The target is a DJ-1/PfpI family protein from Actinomycetes, possibly a single domain of it.

Target sequence: MNLRRRQAMEGDWEHAEVFDVDVPVADANADDYDMLVLPGGTLNADSLRLDADASKLVEAFFAADKPVAAICHAPWILAQTGLAKGRKLTSYESIKVDMQNAGAAWEDSELVVDGNLITSRNPGDLEVFNAALIEALSK

Starting nanobody, numbered sequentially along the chain: EVQLVESGGGLVQPGGSLRLSCVGSGRLSDYKFMGWYRQAPGQEPEFLARIIHTGFTYYADSVKGRFTISRDLAKSTVYLQMDYLKPEDTAVYYCNARLLGSSEDAWGQGTQVTVSS

Backbone model:
Amino acid sequence: MNLRRRQAMEGDWEHAEVFDVDVPVADANADDYDMLVLPGGTLNADSLRLDADASKLVEAFFAADKPVAAICHAPWILAQTGLAKGRKLTSYESIKVDMQNAGAAWEDSELVVDGNLITSRNPGDLEVFNAALIEALSK
Amino acid sequence: EVQLVESGGGLVQPGGSLRLSCVGSGRLSDYKFMGWYRQAPGQEPEFLARIIHTGFTYYADSVKGRFTISRDLAKSTVYLQMDYLKPEDTAVYYCNARLLGSSEDAWGQGTQVTVSS
Repeated sequence: MNLRRRQAMEGDWEHAEVFDVDVPVADANADDYDMLVLPGGTLNADSLRLDADASKLVEAFFAADKPVAAICHAPWILAQTGLAKGRKLTSYESIKVDMQNAGAAWEDSELVVDGNLITSRNPGDLEVFNAALIEALSK
Repeated sequence: EVQLVESGGGLVQPGGSLRLSCVGSGRLSDYKFMGWYRQAPGQEPEFLARIIHTGFTYYADSVKGRFTISRDLAKSTVYLQMDYLKPEDTAVYYCNARLLGSSEDAWGQGTQVTVSS
């Protein structure tokens, strides 16, 4: 789980800074960060969606209306928590039905942005996904 | 489409308490969130608290420990309990909400809270 802090930009997107924080999830506070990035990986996402502290942190970012970005299998935690209900999103194809059953409007697109929620399908979408992260941080 | 009606504002002495209510049309289970903002004359609106559809709550630093948001699903009502009120809390308090599947916020007409000796 990657936490991101907004940085001042000096004239172009290449100067945006992203901080990976080695902080236990139980100790992370949404107020200290500008964006939550949920990385992919089937085993990682499956473990993360069962982690109560991770779920609480994701809920805190949604309640704070701060950007949450999730790629590949990472959106699984949104189904687990109920946060996917009524949201437009995408994900890795293998969890499409799970996301739909959780109440999401799933789209087959390289990028879906629904308010604070930024999602992509797979590593082939990384270029567009990363550009969207940079744009969200510059706000 | 969503109608929000605030109540419970008024005049209170410093150190006092008030509980604001916001009744929403429809079921709270259909809301993405409900929350509270306030606006003093000449100021930008200030976020205070939000409760999302999962029941998770979030507070602005300025009111943590003094204000408590809660809800009653059966009555489609969200509350803001305000304790240890200060003159600086004087403002119009607005309820806001967003339905699941919507990109637009709904707002109430506001209720005045005045903290004065």

Every structure and outcome here is a computed prediction, and none is a laboratory measurement.

The first mutant is F56W, in the binder's CDR2, where Phe56 rests against the target's helical residues Lys56, Glu59, Ala60 and Ala63. It is predicted to bind more loosely than the starting design. No reliable pose emerges, perhaps because the double ring is too bulky for this patch.

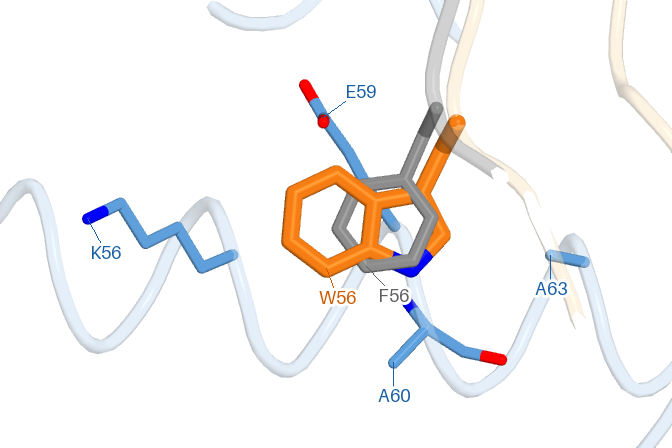
F56W beside target Lys56, Glu59, Ala60 and Ala63, with the old side chain gray, the new one orange and target residues blue. Each close-up shows one of several predicted models, with close polar atoms joined by dashes; only those that persist from model to model count as bonds in the text.

F56L replaces the same helix-facing ring with leucine. This mutant is expected to bind less avidly than the working design, still the starting sequence. Its placement is also uncertain, suggesting that hydrophobicity alone cannot stand in for a flat ring.

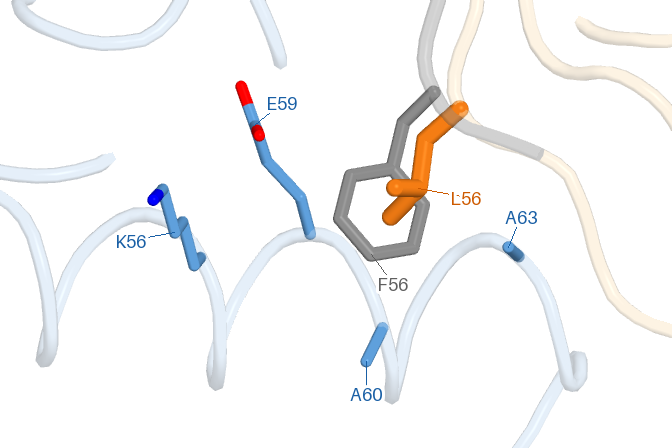
F56L with target Lys56, Glu59, Ala60 and Ala63.

In CDR3, L100F changes a leucine that touches the target's loop residue Lys85. The prediction is a better binder, and it becomes the working design. Phe100 reaches both Lys85 and Gly86, probably because its broad face covers more of the loop.

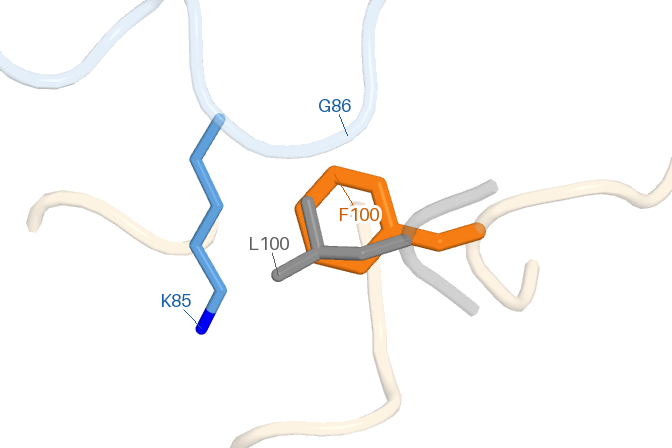
L100F with target Lys85 and Gly86.

H53T alters a CDR2 histidine that hydrogen-bonds to the backbone of target Gly82 and touches Leu83 and Lys85. With this substitution, the target is expected to be held more weakly. There is no dependable pose; threonine may be too short to reach that backbone.

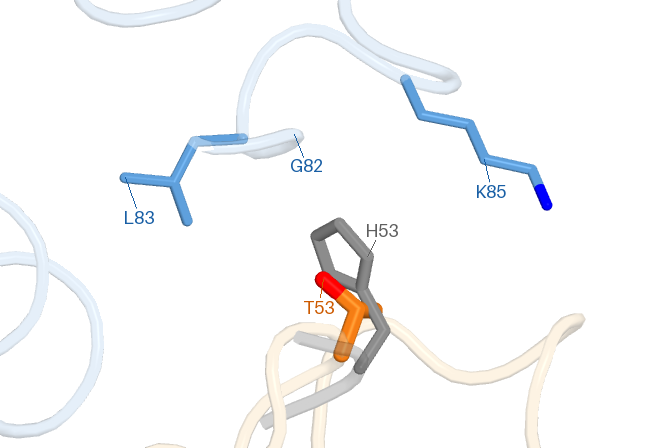
H53T with target Gly82, Leu83 and Lys85.

Y58R changes a CDR2 tyrosine that hydrogen-bonds to target Asp31 and lies against it, Ala63 and Ala64. The result is predicted to be a better binder than the working design, and it is carried forward. Arg58 keeps the alanine contacts and forms a salt bridge with Asp31, a plausible source of the gain, while binder Lys64 loses its own bridge to that aspartate. Elsewhere, binder Ile52 gains contact with target Phe62, binder Phe100 with target Arg87, and binder Arg98 pairs with target Asp65.

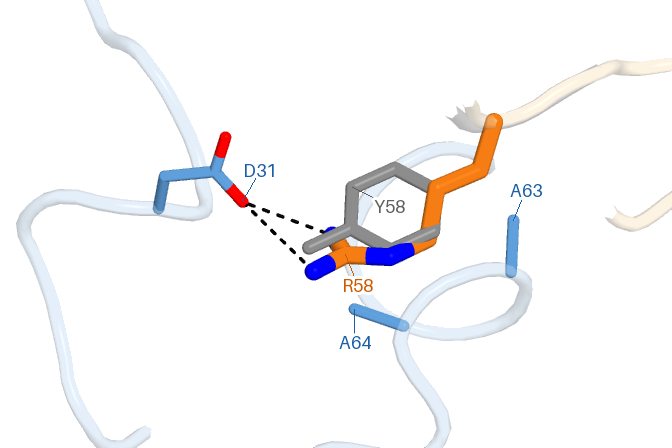
Y58R with target Asp31, Ala63 and Ala64.

R50K swaps a CDR2 arginine that hydrogen-bonds to the backbone of target Ala63. Predicted binding is about the same, so Arg50 stays. Lysine makes the same bond, which may be what matters here, although the contacts just gained by binder Ile52, Arg98 and Phe100 disappear.

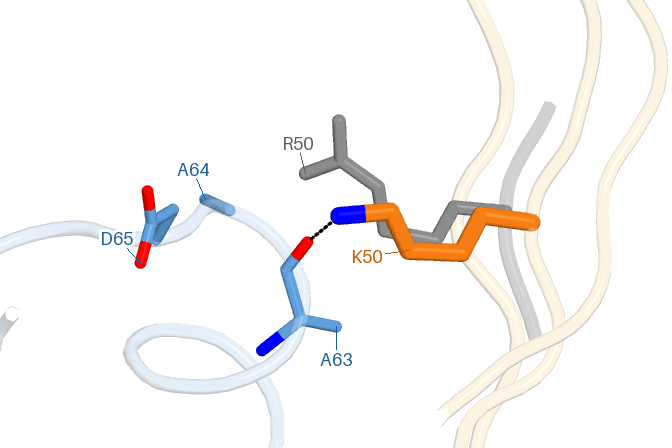
R50K with target Ala63, Ala64 and Asp65.

R58W replaces the arginine that pairs with target Asp31 and touches Ala63 and Ala64. This mutant is predicted to bind less avidly than the working design. Tryptophan contacts all three plus Ala30, and binder Lys64 regains Asp31, but the same Ile52, Arg98 and Phe100 contacts vanish. Since R50K loses those without penalty, the missing charge at position 58 is the likelier cause.

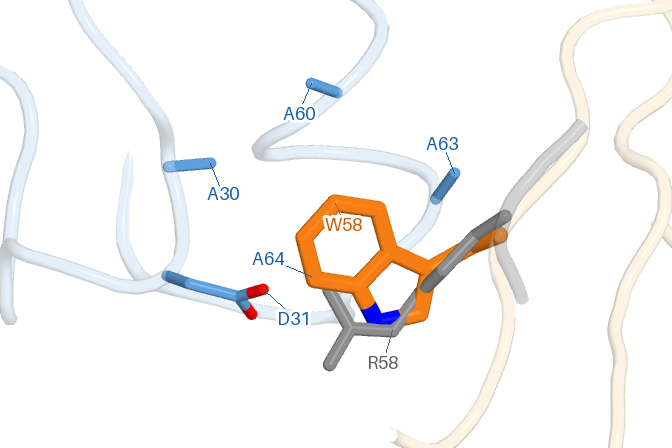
R58W with target Ala30, Asp31, Ala60, Ala63 and Ala64.

In CDR1, K32Q changes a lysine that sits close to the target's positively charged Arg87. The prediction is a better binder, and Gln32 joins the working design. Glutamine lies against Arg87, presumably relieving the repulsion between like charges, while binder His53 loses contact with target Lys85.

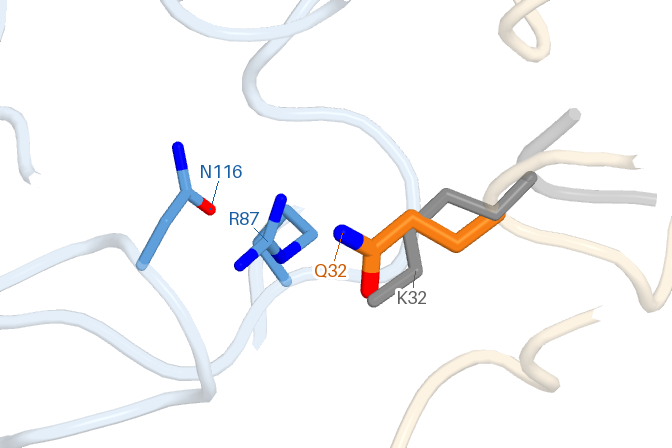
K32Q with target Arg87 and Asn116.

F56Y adds a hydroxyl to the binder ring now touching target Glu59, Ala60 and Ala63. The target is expected to be held about equally tightly, and Phe56 is retained. Tyrosine makes the same contacts, so the six-membered ring seems to do the work.

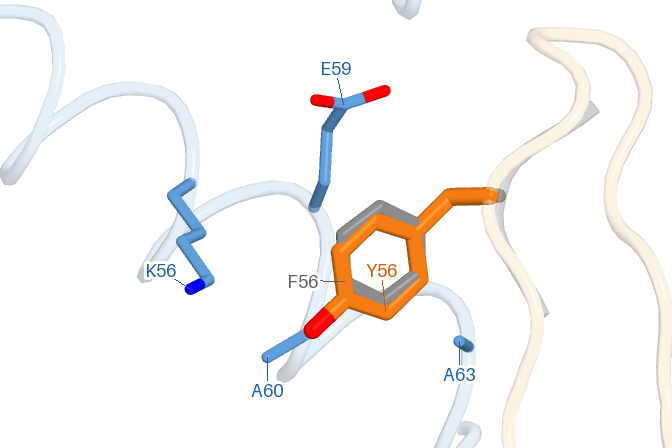
F56Y with target Lys56, Glu59, Ala60 and Ala63.

H53N replaces the histidine that bonds to the backbone of target Gly82 and touches Leu83. This mutant is modelled as a better binder, and it becomes the working design. Asn53 keeps the hydrogen bond but gives up Leu83, so the contacts do not explain the gain. Unlike threonine, asparagine can place a donor about as far out as histidine does, which may preserve the bond.

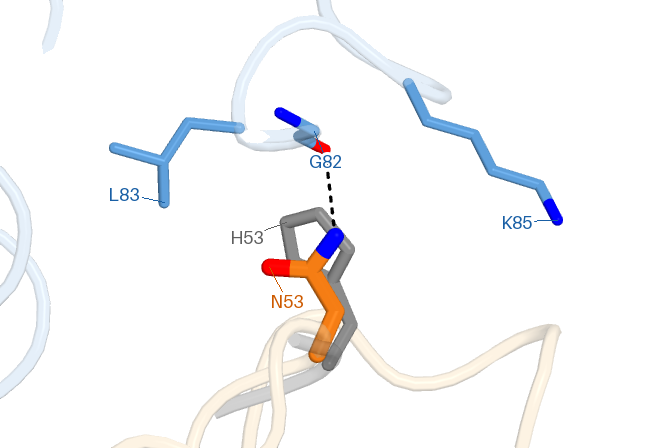
H53N with target Gly82, Leu83 and Lys85.

R58Y restores the original tyrosine in place of the arginine paired with target Asp31. The mutant is predicted to bind more loosely, so Arg58 remains. Tyrosine still touches target Ala63 and Ala64 but offers Asp31 only a hydrogen bond. With no other contacts changing, this strengthens the case for the salt bridge.

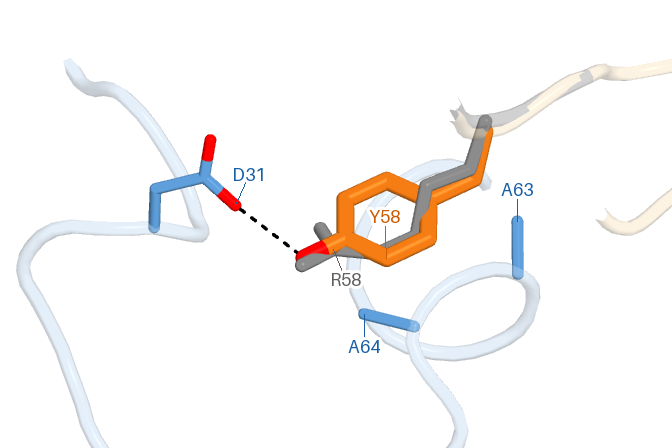
R58Y with target Asp31, Ala63 and Ala64.

I52F enlarges a CDR2 isoleucine nestled against target Glu59, Phe62 and Ala63. This mutant is expected to bind far less avidly than the working design. No trustworthy pose is found, and the ring may simply not fit against the helix.

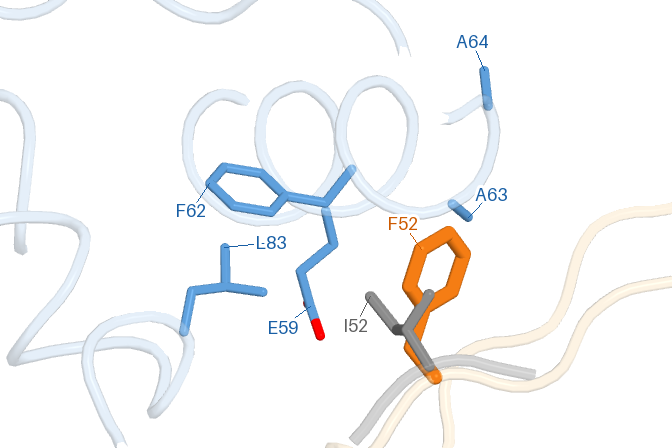
I52F laid onto the earlier design's pose, with target Glu59, Phe62, Ala63, Ala64 and Leu83.

F56V puts a small branched side chain where the working design's ring spans target Lys56, Glu59, Ala60 and Ala63. The prediction is a worse binder. Valine reaches only Glu59, and two hydrogen bonds are lost: binder Asn53 to target Gly82, and binder Thr54 to target Glu59. The ring may therefore help seat the whole CDR2 loop.

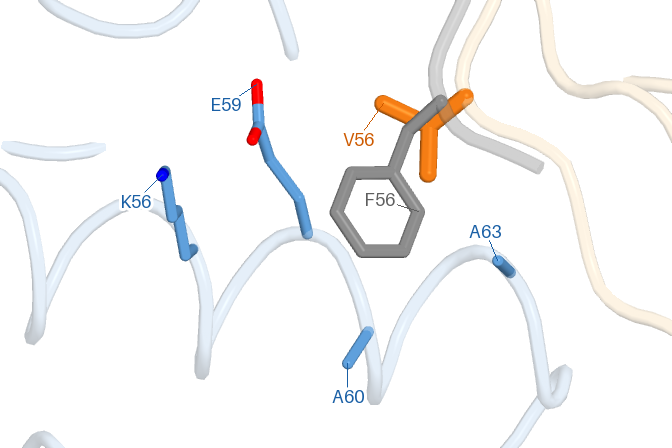
F56V with target Lys56, Glu59, Ala60 and Ala63.

I52S puts a small polar residue in place of the isoleucine contacting target Glu59, Phe62 and Ala63. The target is expected to be held much more weakly. The pose is unresolved, but together with I52F this suggests a site that needs nonpolar bulk of about isoleucine's size.

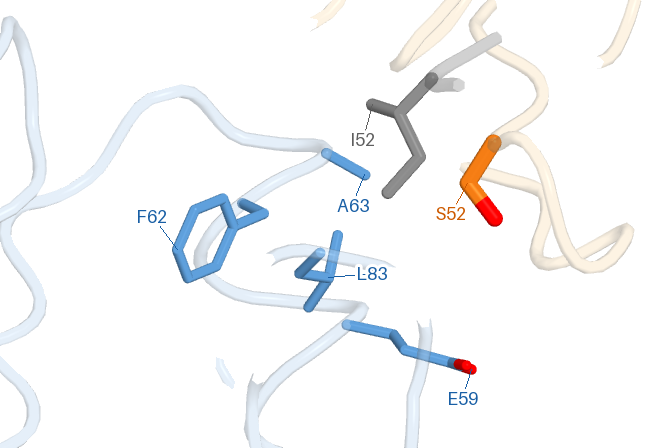
I52S with target Glu59, Phe62, Ala63 and Leu83.

F100W enlarges the CDR3 ring lying along target Lys85, Gly86 and Arg87. It is computed to be a far poorer binder than the working design. Tryptophan touches the same three residues, and binder Asp61 even moves away from the like-charged target Asp31. The contacts leave this large drop unexplained.

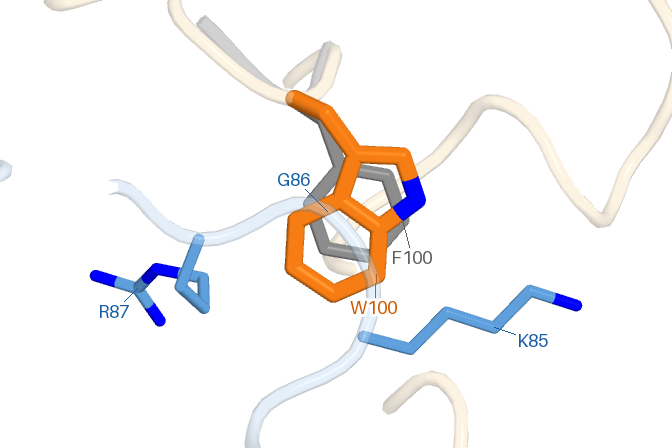
F100W with target Lys85, Gly86 and Arg87.

T54K changes a CDR2 threonine that hydrogen-bonds to target Glu59 and sits against Gly82 and Leu83. The mutant is predicted to bind much more loosely, and it cannot be placed with confidence. Lysine could in principle pair with a glutamate, but it may be too long for this gap between helix and loop.

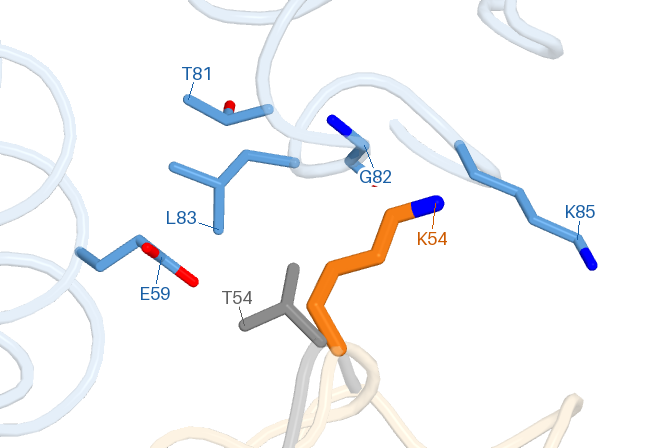
T54K laid onto the earlier design's pose, with target Glu59, Thr81, Gly82, Leu83 and Lys85.

T54Y exchanges that same threonine, between target Glu59 and the Gly82 loop, for tyrosine. This mutant is expected to bind far less avidly than the working design, and it too lacks a reliable pose. Keeping a hydroxyl is apparently not enough, and both substitutions point to limited room.

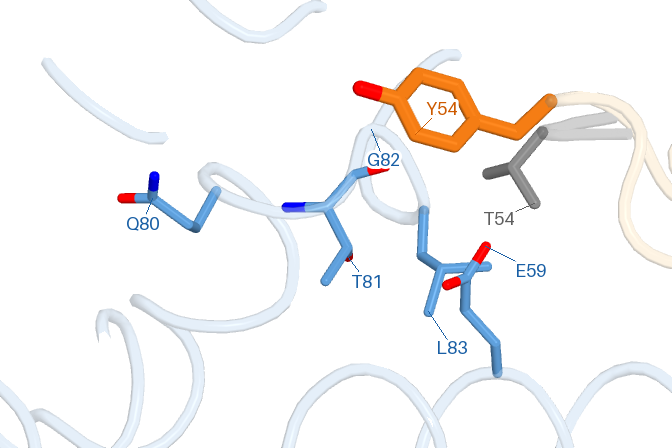
T54Y laid onto the earlier design's pose, with target Glu59, Gln80, Thr81, Gly82 and Leu83.

The best design overall carries K32Q/H53N/Y58R/L100F. Its interface is modelled with confidence, and it is predicted to bind far better than the starting nanobody.

Final sequence: EVQLVESGGGLVQPGGSLRLSCVGSGRLSDYQFMGWYRQAPGQEPEFLARIINTGFTRYADSVKGRFTISRDLAKSTVYLQMDYLKPEDTAVYYCNARLFGSSEDAWGQGTQVTVSS

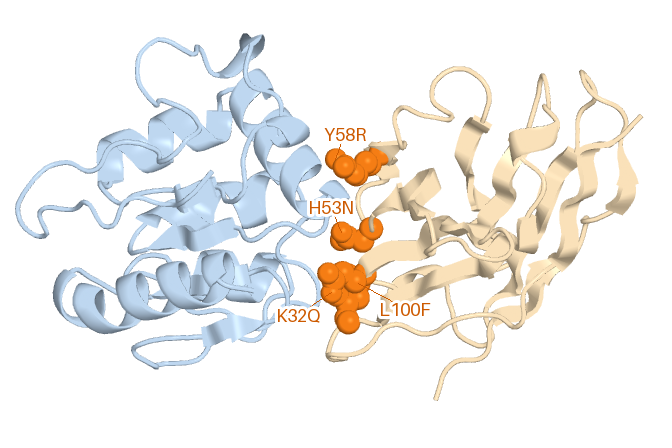
The final complex, with the target pale blue, the binder pale orange and side chains that differ from the start as orange spheres.

The predictions favor a binder whose CDR2 fits closely against the target helix running from Lys56 to Ala64 and the neighboring Gly82 loop. On the binder, that means isoleucine at 52, a compact threonine at 54 to bond with target Glu59, and phenylalanine or tyrosine at 56. Hydrogen bonds to the target backbone come from arginine or lysine at 50, reaching Ala63, and from position 53, reaching Gly82, where asparagine is preferred.

Around this core, the predictions favor arginine at 58 to pair with target Asp31, neutral glutamine at 32 in place of a positive charge near target Arg87, and phenylalanine at 100 along the target loop from Lys85 to Arg87. Binder Arg98 also pairs with target Asp65, though no substitution tests it directly. The predictions disfavor tryptophan at 56, 58 or 100, aliphatic residues at 56, threonine at 53, long or bulky side chains at 54, and either a ring or a small polar residue at 52.